# Fitting a nanobody to an MntA antitoxin, swap by swap

A protein surface that mixes oily and charged side chains poses a chemical problem. Covering nonpolar atoms is usually favorable, but covering polar ones strips away water whose hydrogen bonds a binder must replace. The target here presents such a surface. It is an MntA family adenylyltransferase from Sellimonas, the antitoxin of a type VII toxin-antitoxin system.

Target sequence: MCYTIDEIREKIEDTAQKYQIQQIILFGSYAKGTATEESDIDFVVHYGENCRGLKCIEFQLGLEDVLGKEVDVVNIKQVPHYLTRDILKEGLILYDVDRTRDEIDRRNHQVLQRYTEVTRAV

The binder is a nanobody of 118 residues, with three variable loops, CDR1, CDR2 and CDR3, set on a framework.

Starting design: QVQLVESGGGLVQAGGSLRLSCAASGSLLSLRFIGWYRQAPGKQRDFLAVIWSDDSTEYADSVKGRFTISRDNAKNTAYLQMNSLKVEDTAVYYCAAQRRDISLRFYWGQGTQVTVSS

Structure prediction before any mutation:
């Protein structure tokens, strides 16, 4: 079956801390609640200062290991500037070293309310 | 899409050598990196070596000095030269790559078996 948003958040937290990731945003079908068992889990990631090298590879493989699924990762620094606003409007923040849990929850609640007519889950 | 096909695996005695090849379906210059990994039954995948688009290389400590990664851009093929093989090196060996793309998806070959006998 498909992971819930909370399950994804819980499974990735230790990996994000281990590799000193700045931010992970859930995007695509899992964020919208339209995912199937065949859907990849889509992330936009702010790696921080060390986005090249073995740590980046190990981080991404670590995500696949804990989720048991293929993931599609986009480096936020490679996203065209005008698309960054869309990511912030539509994505769900799962991990962010610069925000409190309350700030994350409030922001995610606003995104989830926009999906209410289609995807609001229990 | 990138297709990767490994070859060169087989049975070898401890202390011996093998050279693995990873043939890519397109230009290696379109790749961010090519790397080699292995997996023994019931174990997690282990990183072994990576060659980046600028030809720099990195190795896992467990294989440093014994394994050498290289590539031939004209043949669109990467290589893993494995020397001084040990029984512990027995595994299925995979190559993997990422494209020079906004998406950092891994592309994996299907693997080649290496068996080291004592």

Residues are numbered sequentially along each chain, not by an antibody convention. Every structure and binding effect described here is predicted by computation, and none is measured in a laboratory. Each trial alters the current lead, the best design so far, and is compared with it.

## Trial 1: Q98T

Swapping Q98 in the binder's CDR3 for threonine ranks worse than the starting design. Threonine is still polar, but it is shorter and branches near the backbone. Neither version is placed reliably on the target, so contacts cannot explain the loss.

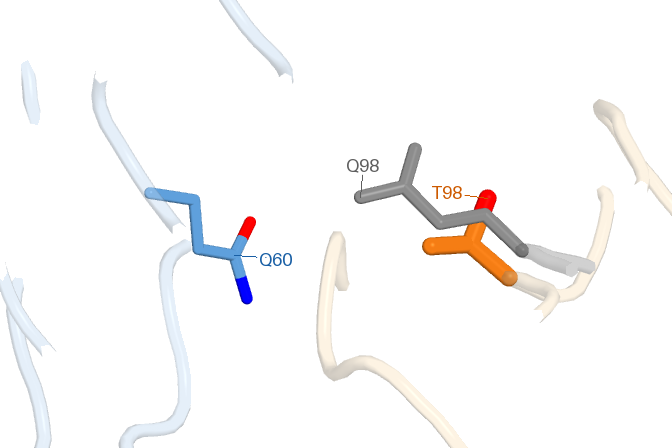
Q98T near target Q60, with the old side chain in gray, the new one in orange and the target in blue. Only one of the repeated predictions is pictured each time, with dashes for its possible hydrogen bonds; the text follows the consensus of the predictions, so the two can differ.

## Trial 2: F106Y

F106Y, also in CDR3, reduces predicted binding. The swap keeps the aromatic ring and adds a hydroxyl, which generally needs a partner if buried. With the pose unresolved, whether it finds one is unknown.

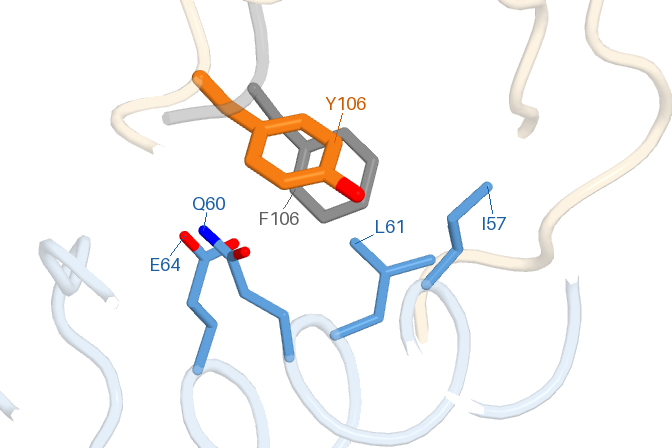
F106Y with target I57, Q60, L61 and E64.

## Trial 3: S103G

The CDR3 swap S103G is a predicted loss. Glycine removes a hydroxyl-bearing side chain and frees the backbone. A looser loop may cost more to order on binding, though no dependable structure supports that inference.

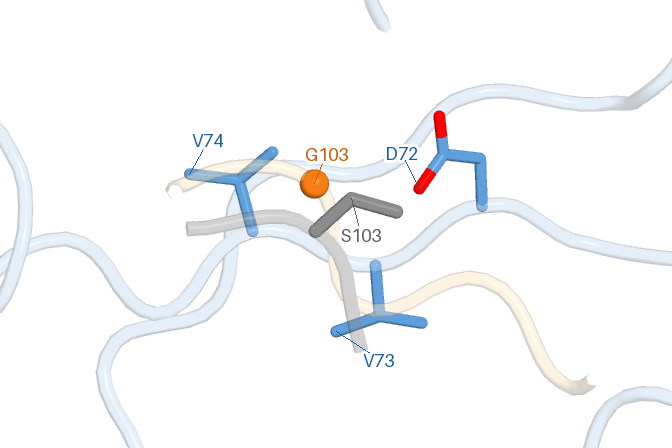
S103G beside target D72, V73 and V74.

## Trial 4: L104W

With L104W, the design ranks worse. A broad, rigid indole replaces a branched aliphatic side chain in CDR3, and the added surface does not settle the nanobody into a definite position.

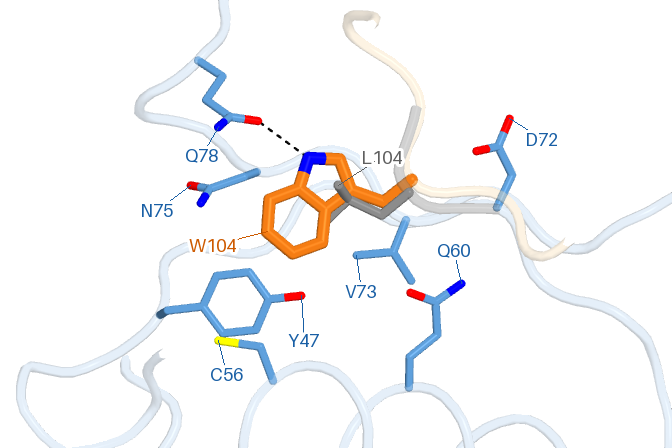
L104W among target residues including Y47, Q60, V73, N75 and Q78.

## Trial 5: V50R

Predicted binding falls with V50R in CDR2. A compact nonpolar residue becomes long and positively charged. The target has many acidic residues, but the placement is too uncertain to pair the arginine with any of them.

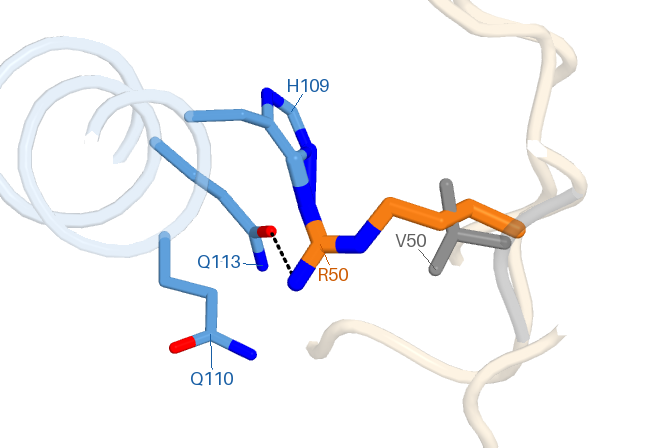
V50R with target H109, Q110 and Q113, the old binder laid onto the new pose.

## Trial 6: L104I

L104I ranks below the current lead. This CDR3 swap preserves size and oiliness while moving the branch point toward the backbone. Shape may therefore matter here, although there are no trustworthy contacts to compare.

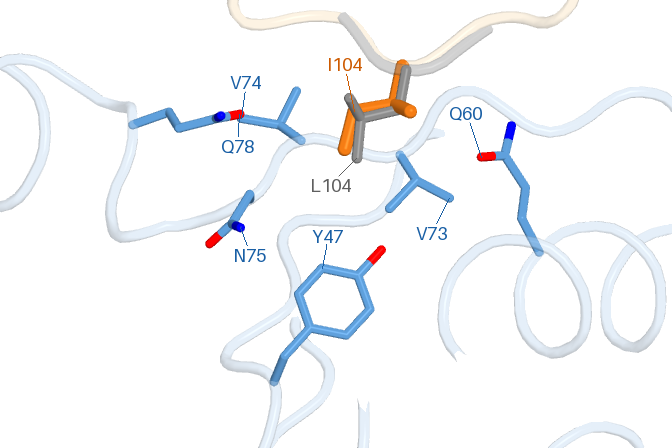
L104I near target Y47, Q60, V73, V74, N75 and Q78.

## Trial 7: F106G

F106G brings a predicted loss. It removes an entire aromatic side chain and makes CDR3 more flexible. Either effect could be responsible, and the uncertain models cannot separate them.

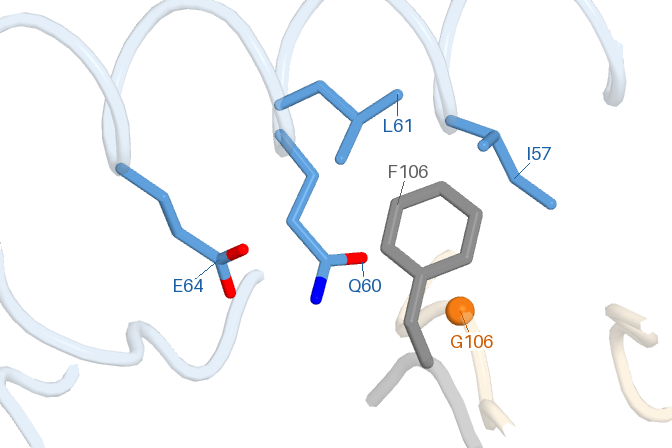
F106G alongside target I57, Q60, L61 and E64.

## Trial 8: R32L and F106H

Together, R32L in CDR1 and F106H in CDR3 rank worse. The first removes a positive charge, and the second substitutes a smaller, more polar ring. The complex remains poorly defined, and neither swap can be blamed individually.

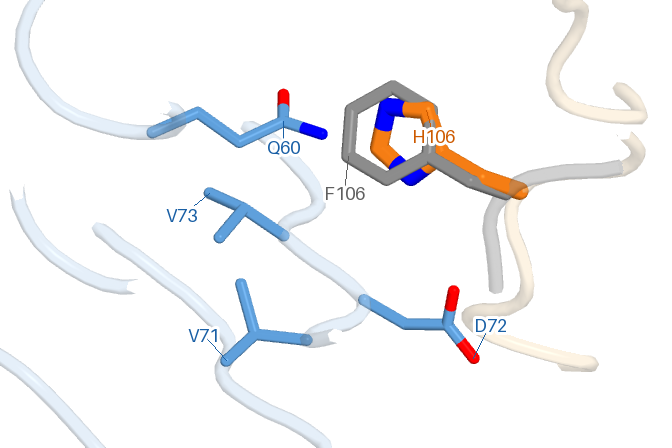
F106H with target Q60, V71, D72 and V73, the old binder laid onto the new pose.

## Trial 9: R99P

R99P reduces predicted binding. Proline takes a charge and a backbone hydrogen-bond donor out of CDR3 and restricts how the loop bends. That restriction may be unsuitable here, but no reliable pose shows it.

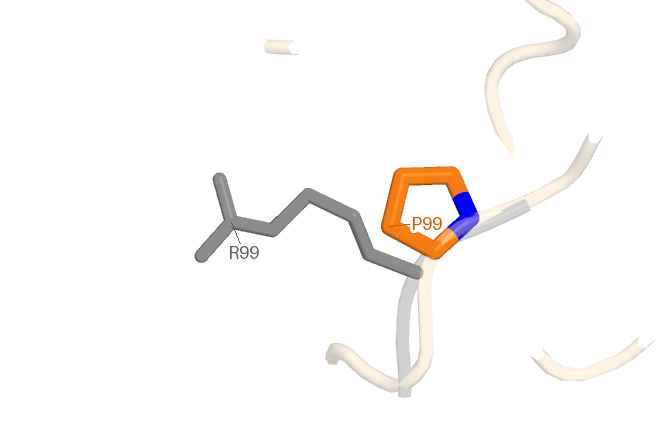
R99P, with no target residue close enough to be drawn.

## Trial 10: V50W and E58L

The CDR2 pair V50W and E58L is a predicted loss. Both swaps add nonpolar surface to the binder, and the second removes a negative charge. The oilier design still finds no clear seat on the target.

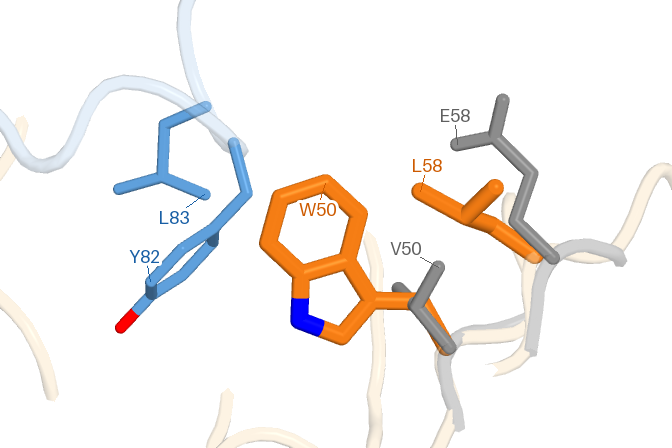
V50W and E58L with target Y82 and L83, the old binder laid onto the new pose.

## Trial 11: E58M

On its own, E58M ranks worse. Methionine, like leucine, replaces the binder's carboxylate with a nonpolar group. The two results suggest that glutamate is useful here, without identifying a partner for it.

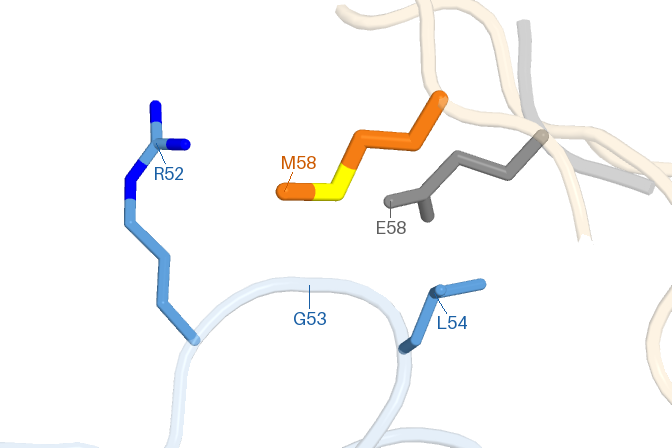
E58M near target R52, G53 and L54.

## Trial 12: R105Q

Predicted binding is reduced by R105Q. Glutamine can still form hydrogen bonds from CDR3, but it lacks arginine's charge and reach, which could matter against an acidic surface. The pose is still in doubt, and the starting design remains the current lead.

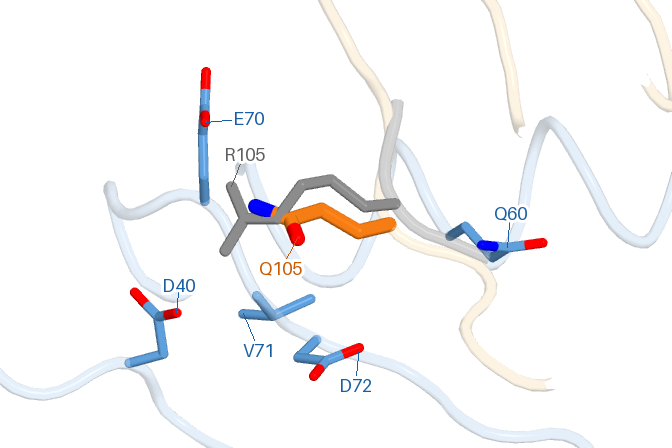
R105Q with target D40, Q60, E70, V71 and D72.

## Trial 13: D101T and L104Y

Combining D101T and L104Y in CDR3 gives a large predicted gain. The nanobody now adopts a well-defined pose. Its Y104 lies against target Y47, V73, N75 and Q78 and forms a hydrogen bond with Q78. The backbone of Y104 also bonds to target Q60 and to the backbone of V73, tying the loop to a target strand. Binder T101 makes no lasting contact.

Tyrosine plausibly suits this partly polar spot because it offers a flat ring tipped with a hydroxyl, a combination that leucine, isoleucine and tryptophan lack. However, removing the charge of binder D101 could also help near an acidic target, so the credit belongs to the pair. Both swaps are carried forward.

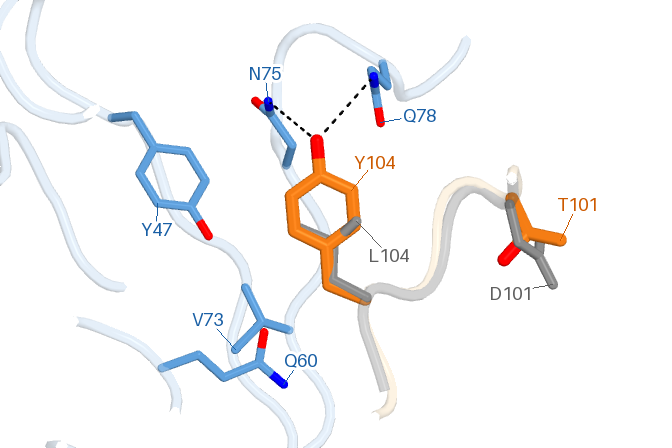
L104Y and D101T with target Y47, Q60, V73, N75 and Q78.

## Trial 14: V50P

V50P ranks far better than the current lead. In CDR2, valine has no consistent contact with the target, whereas proline rests against I57 on a target helix.

The surrounding interface shifts as well. Binder framework residue F47 gains contact with target I57 and L61, and binder R45 forms a salt bridge with target E64. Meanwhile, binder Y37 leaves target L61, and binder W52 leaves target L54. Proline's compact, rigid ring may let this face of the nanobody sit more snugly on the helix, something the bulkier arginine and tryptophan tried earlier might not allow. V50P joins the current lead.

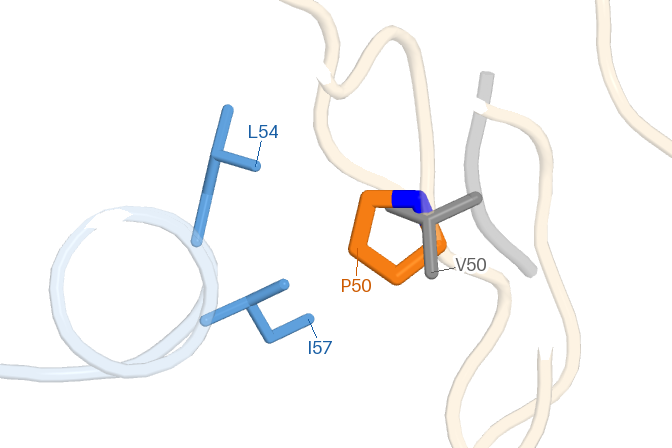
V50P beside target L54 and I57.

## Trial 15: Y104Q and F106W

Y104Q with F106W reduces predicted binding. Binder Q104 keeps the backbone pairing with target V73, touches V73 and Q60, and forms hydrogen bonds with Y47 and Q60. It gives up tyrosine's contact with target N75 and its bond to Q78.

Binder F106 spans target I57, Q60, L61 and E64. Tryptophan retains the contacts with I57, Q60 and L61 and adds a hydrogen bond to Q60, but loses E64. The new hydrogen bonds apparently do not repay what is lost, although the cost of each swap is unknown. Neither is kept.

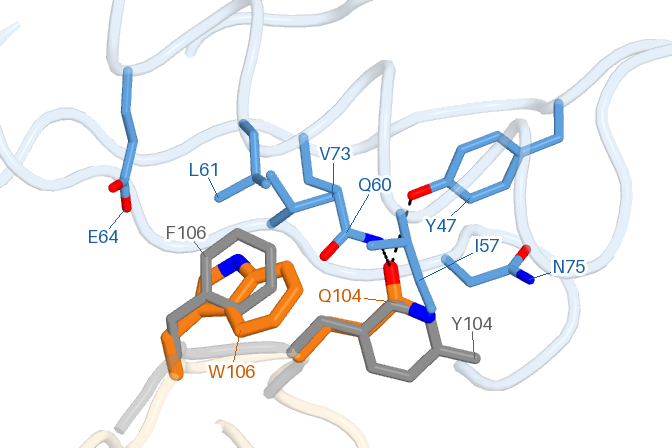
Y104Q and F106W with target Y47, I57, Q60, L61, E64, V73 and N75.

## Trial 16: S103T

S103T improves predicted binding. In CDR3, serine forms a hydrogen bond with target D72, while threonine instead nestles against D72 and V74 on the target strand. Nearby, binder R105 gains a salt bridge with D72. Contacts lapse between binder F47 and target L61, and between binder Y104 and target Y47.

Threonine's extra methyl group may cover the valine while leaving the aspartate available to arginine. Its branching also favors an extended backbone, an explanation consistent with the earlier loss for flexible glycine. S103T is carried forward.

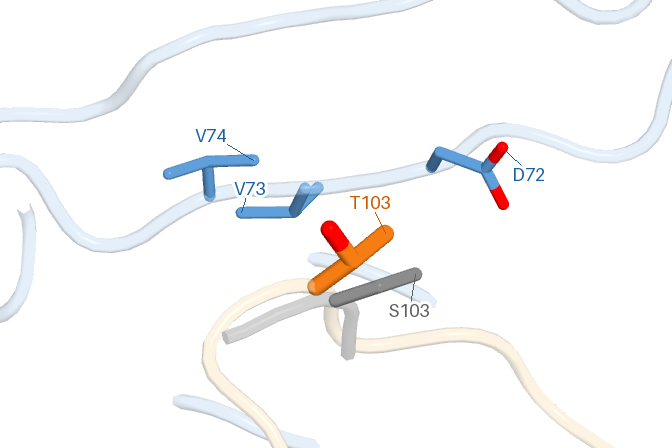
S103T beside target D72, V73 and V74.

## Trial 17: P50M

P50M causes a large predicted loss. Binder P50 sits against target I57, but with methionine the nanobody no longer has a dependable placement at all. Since methionine is also nonpolar, oiliness alone seems insufficient, and proline's compact shape or backbone constraint is the likelier asset. The current lead keeps proline.

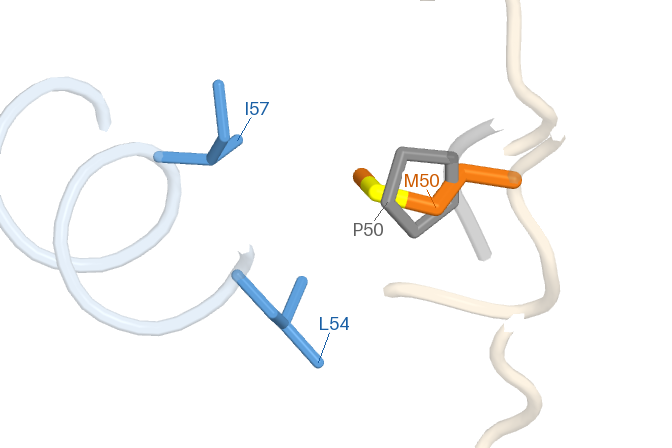
P50M near target L54 and I57.

## Trial 18: R32D and Y104N

The design carrying R32D and Y104N ranks worse. In CDR1, R32 only grazes target C56, and aspartate has no stable contact. In CDR3, N104 preserves the backbone hydrogen bonds to target Q60 and V73, but loses tyrosine's packing against V73 and N75 and its bond to Q78. Binder I102 also parts from target Q78, and binder T103 from target V74.

The smaller side chain may leave the neighboring loop less well supported, and the added negative charge could contribute too. The trial does not separate these effects, and both swaps are discarded.

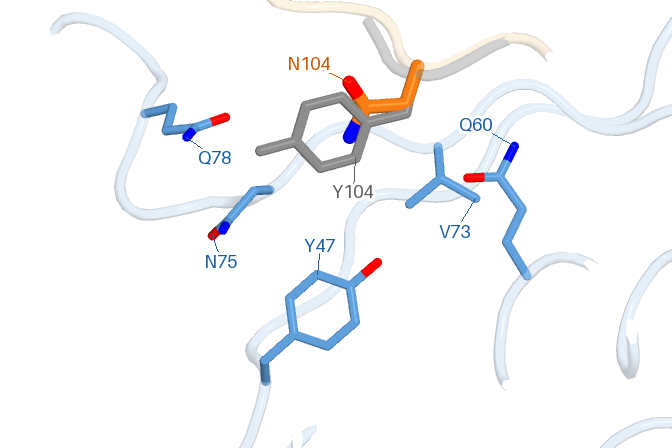
Y104N with target Y47, Q60, V73, N75 and Q78.

## The resulting design

The best design overall is the one from trial 16, carrying V50P, D101T, S103T and L104Y. It ranks far better than the start, and its interface is predicted with confidence.

Final sequence: QVQLVESGGGLVQAGGSLRLSCAASGSLLSLRFIGWYRQAPGKQRDFLAPIWSDDSTEYADSVKGRFTISRDNAKNTAYLQMNSLKVEDTAVYYCAAQRRTITYRFYWGQGTQVTVSS

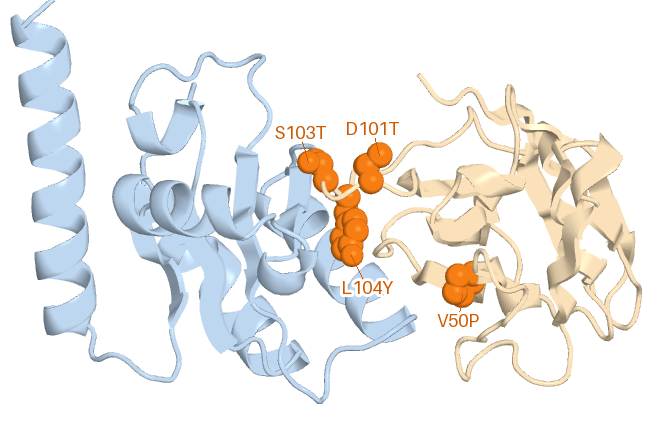
The whole final complex, with the target in pale blue, the binder in pale orange and side chains that differ from the start as orange spheres.

## What this target wants from a binder

The predictions favor nonpolar cover over the target's helical patch of L54, I57 and L61. Binder F33, F47, P50, W52 and F106 gather around I57, with F47 also reaching L54, while binder R45, F106 and W108 meet L61. Among the residues tried, proline is preferred at binder position 50 and phenylalanine at 106.

Along the target strand from D72 to N75, the models favor backbone pairing supported by side-chain packing. Binder position 103 does best with a small, branched threonine. The best designs have tyrosine at 104, whose ring covers target V73 and N75 and which also bonds to target Q78, although its benefit is seen only together with D101T.

Polar partners complete the predicted interface. Binder R45 pairs with target E64 and D65, and binder R105 with target D40, E70 and D72, so long, positive side chains suit both positions. Binder Q98 forms a hydrogen bond with target Q60, and binder E58 with the backbone of target L54. In hindsight, these roles may explain the early losses at binder positions 58, 98 and 105.

The predictions argue against removing those polar partners, placing long or bulky side chains at binder position 50, putting glycine at 103 or 106, or putting proline at 99. Small amides at 104 also fare poorly, though they are tried only alongside other swaps. Overall, the models favor a close nonpolar fit on the helix, a well-supported loop on the strand and positive charge facing the acidic residues beside them.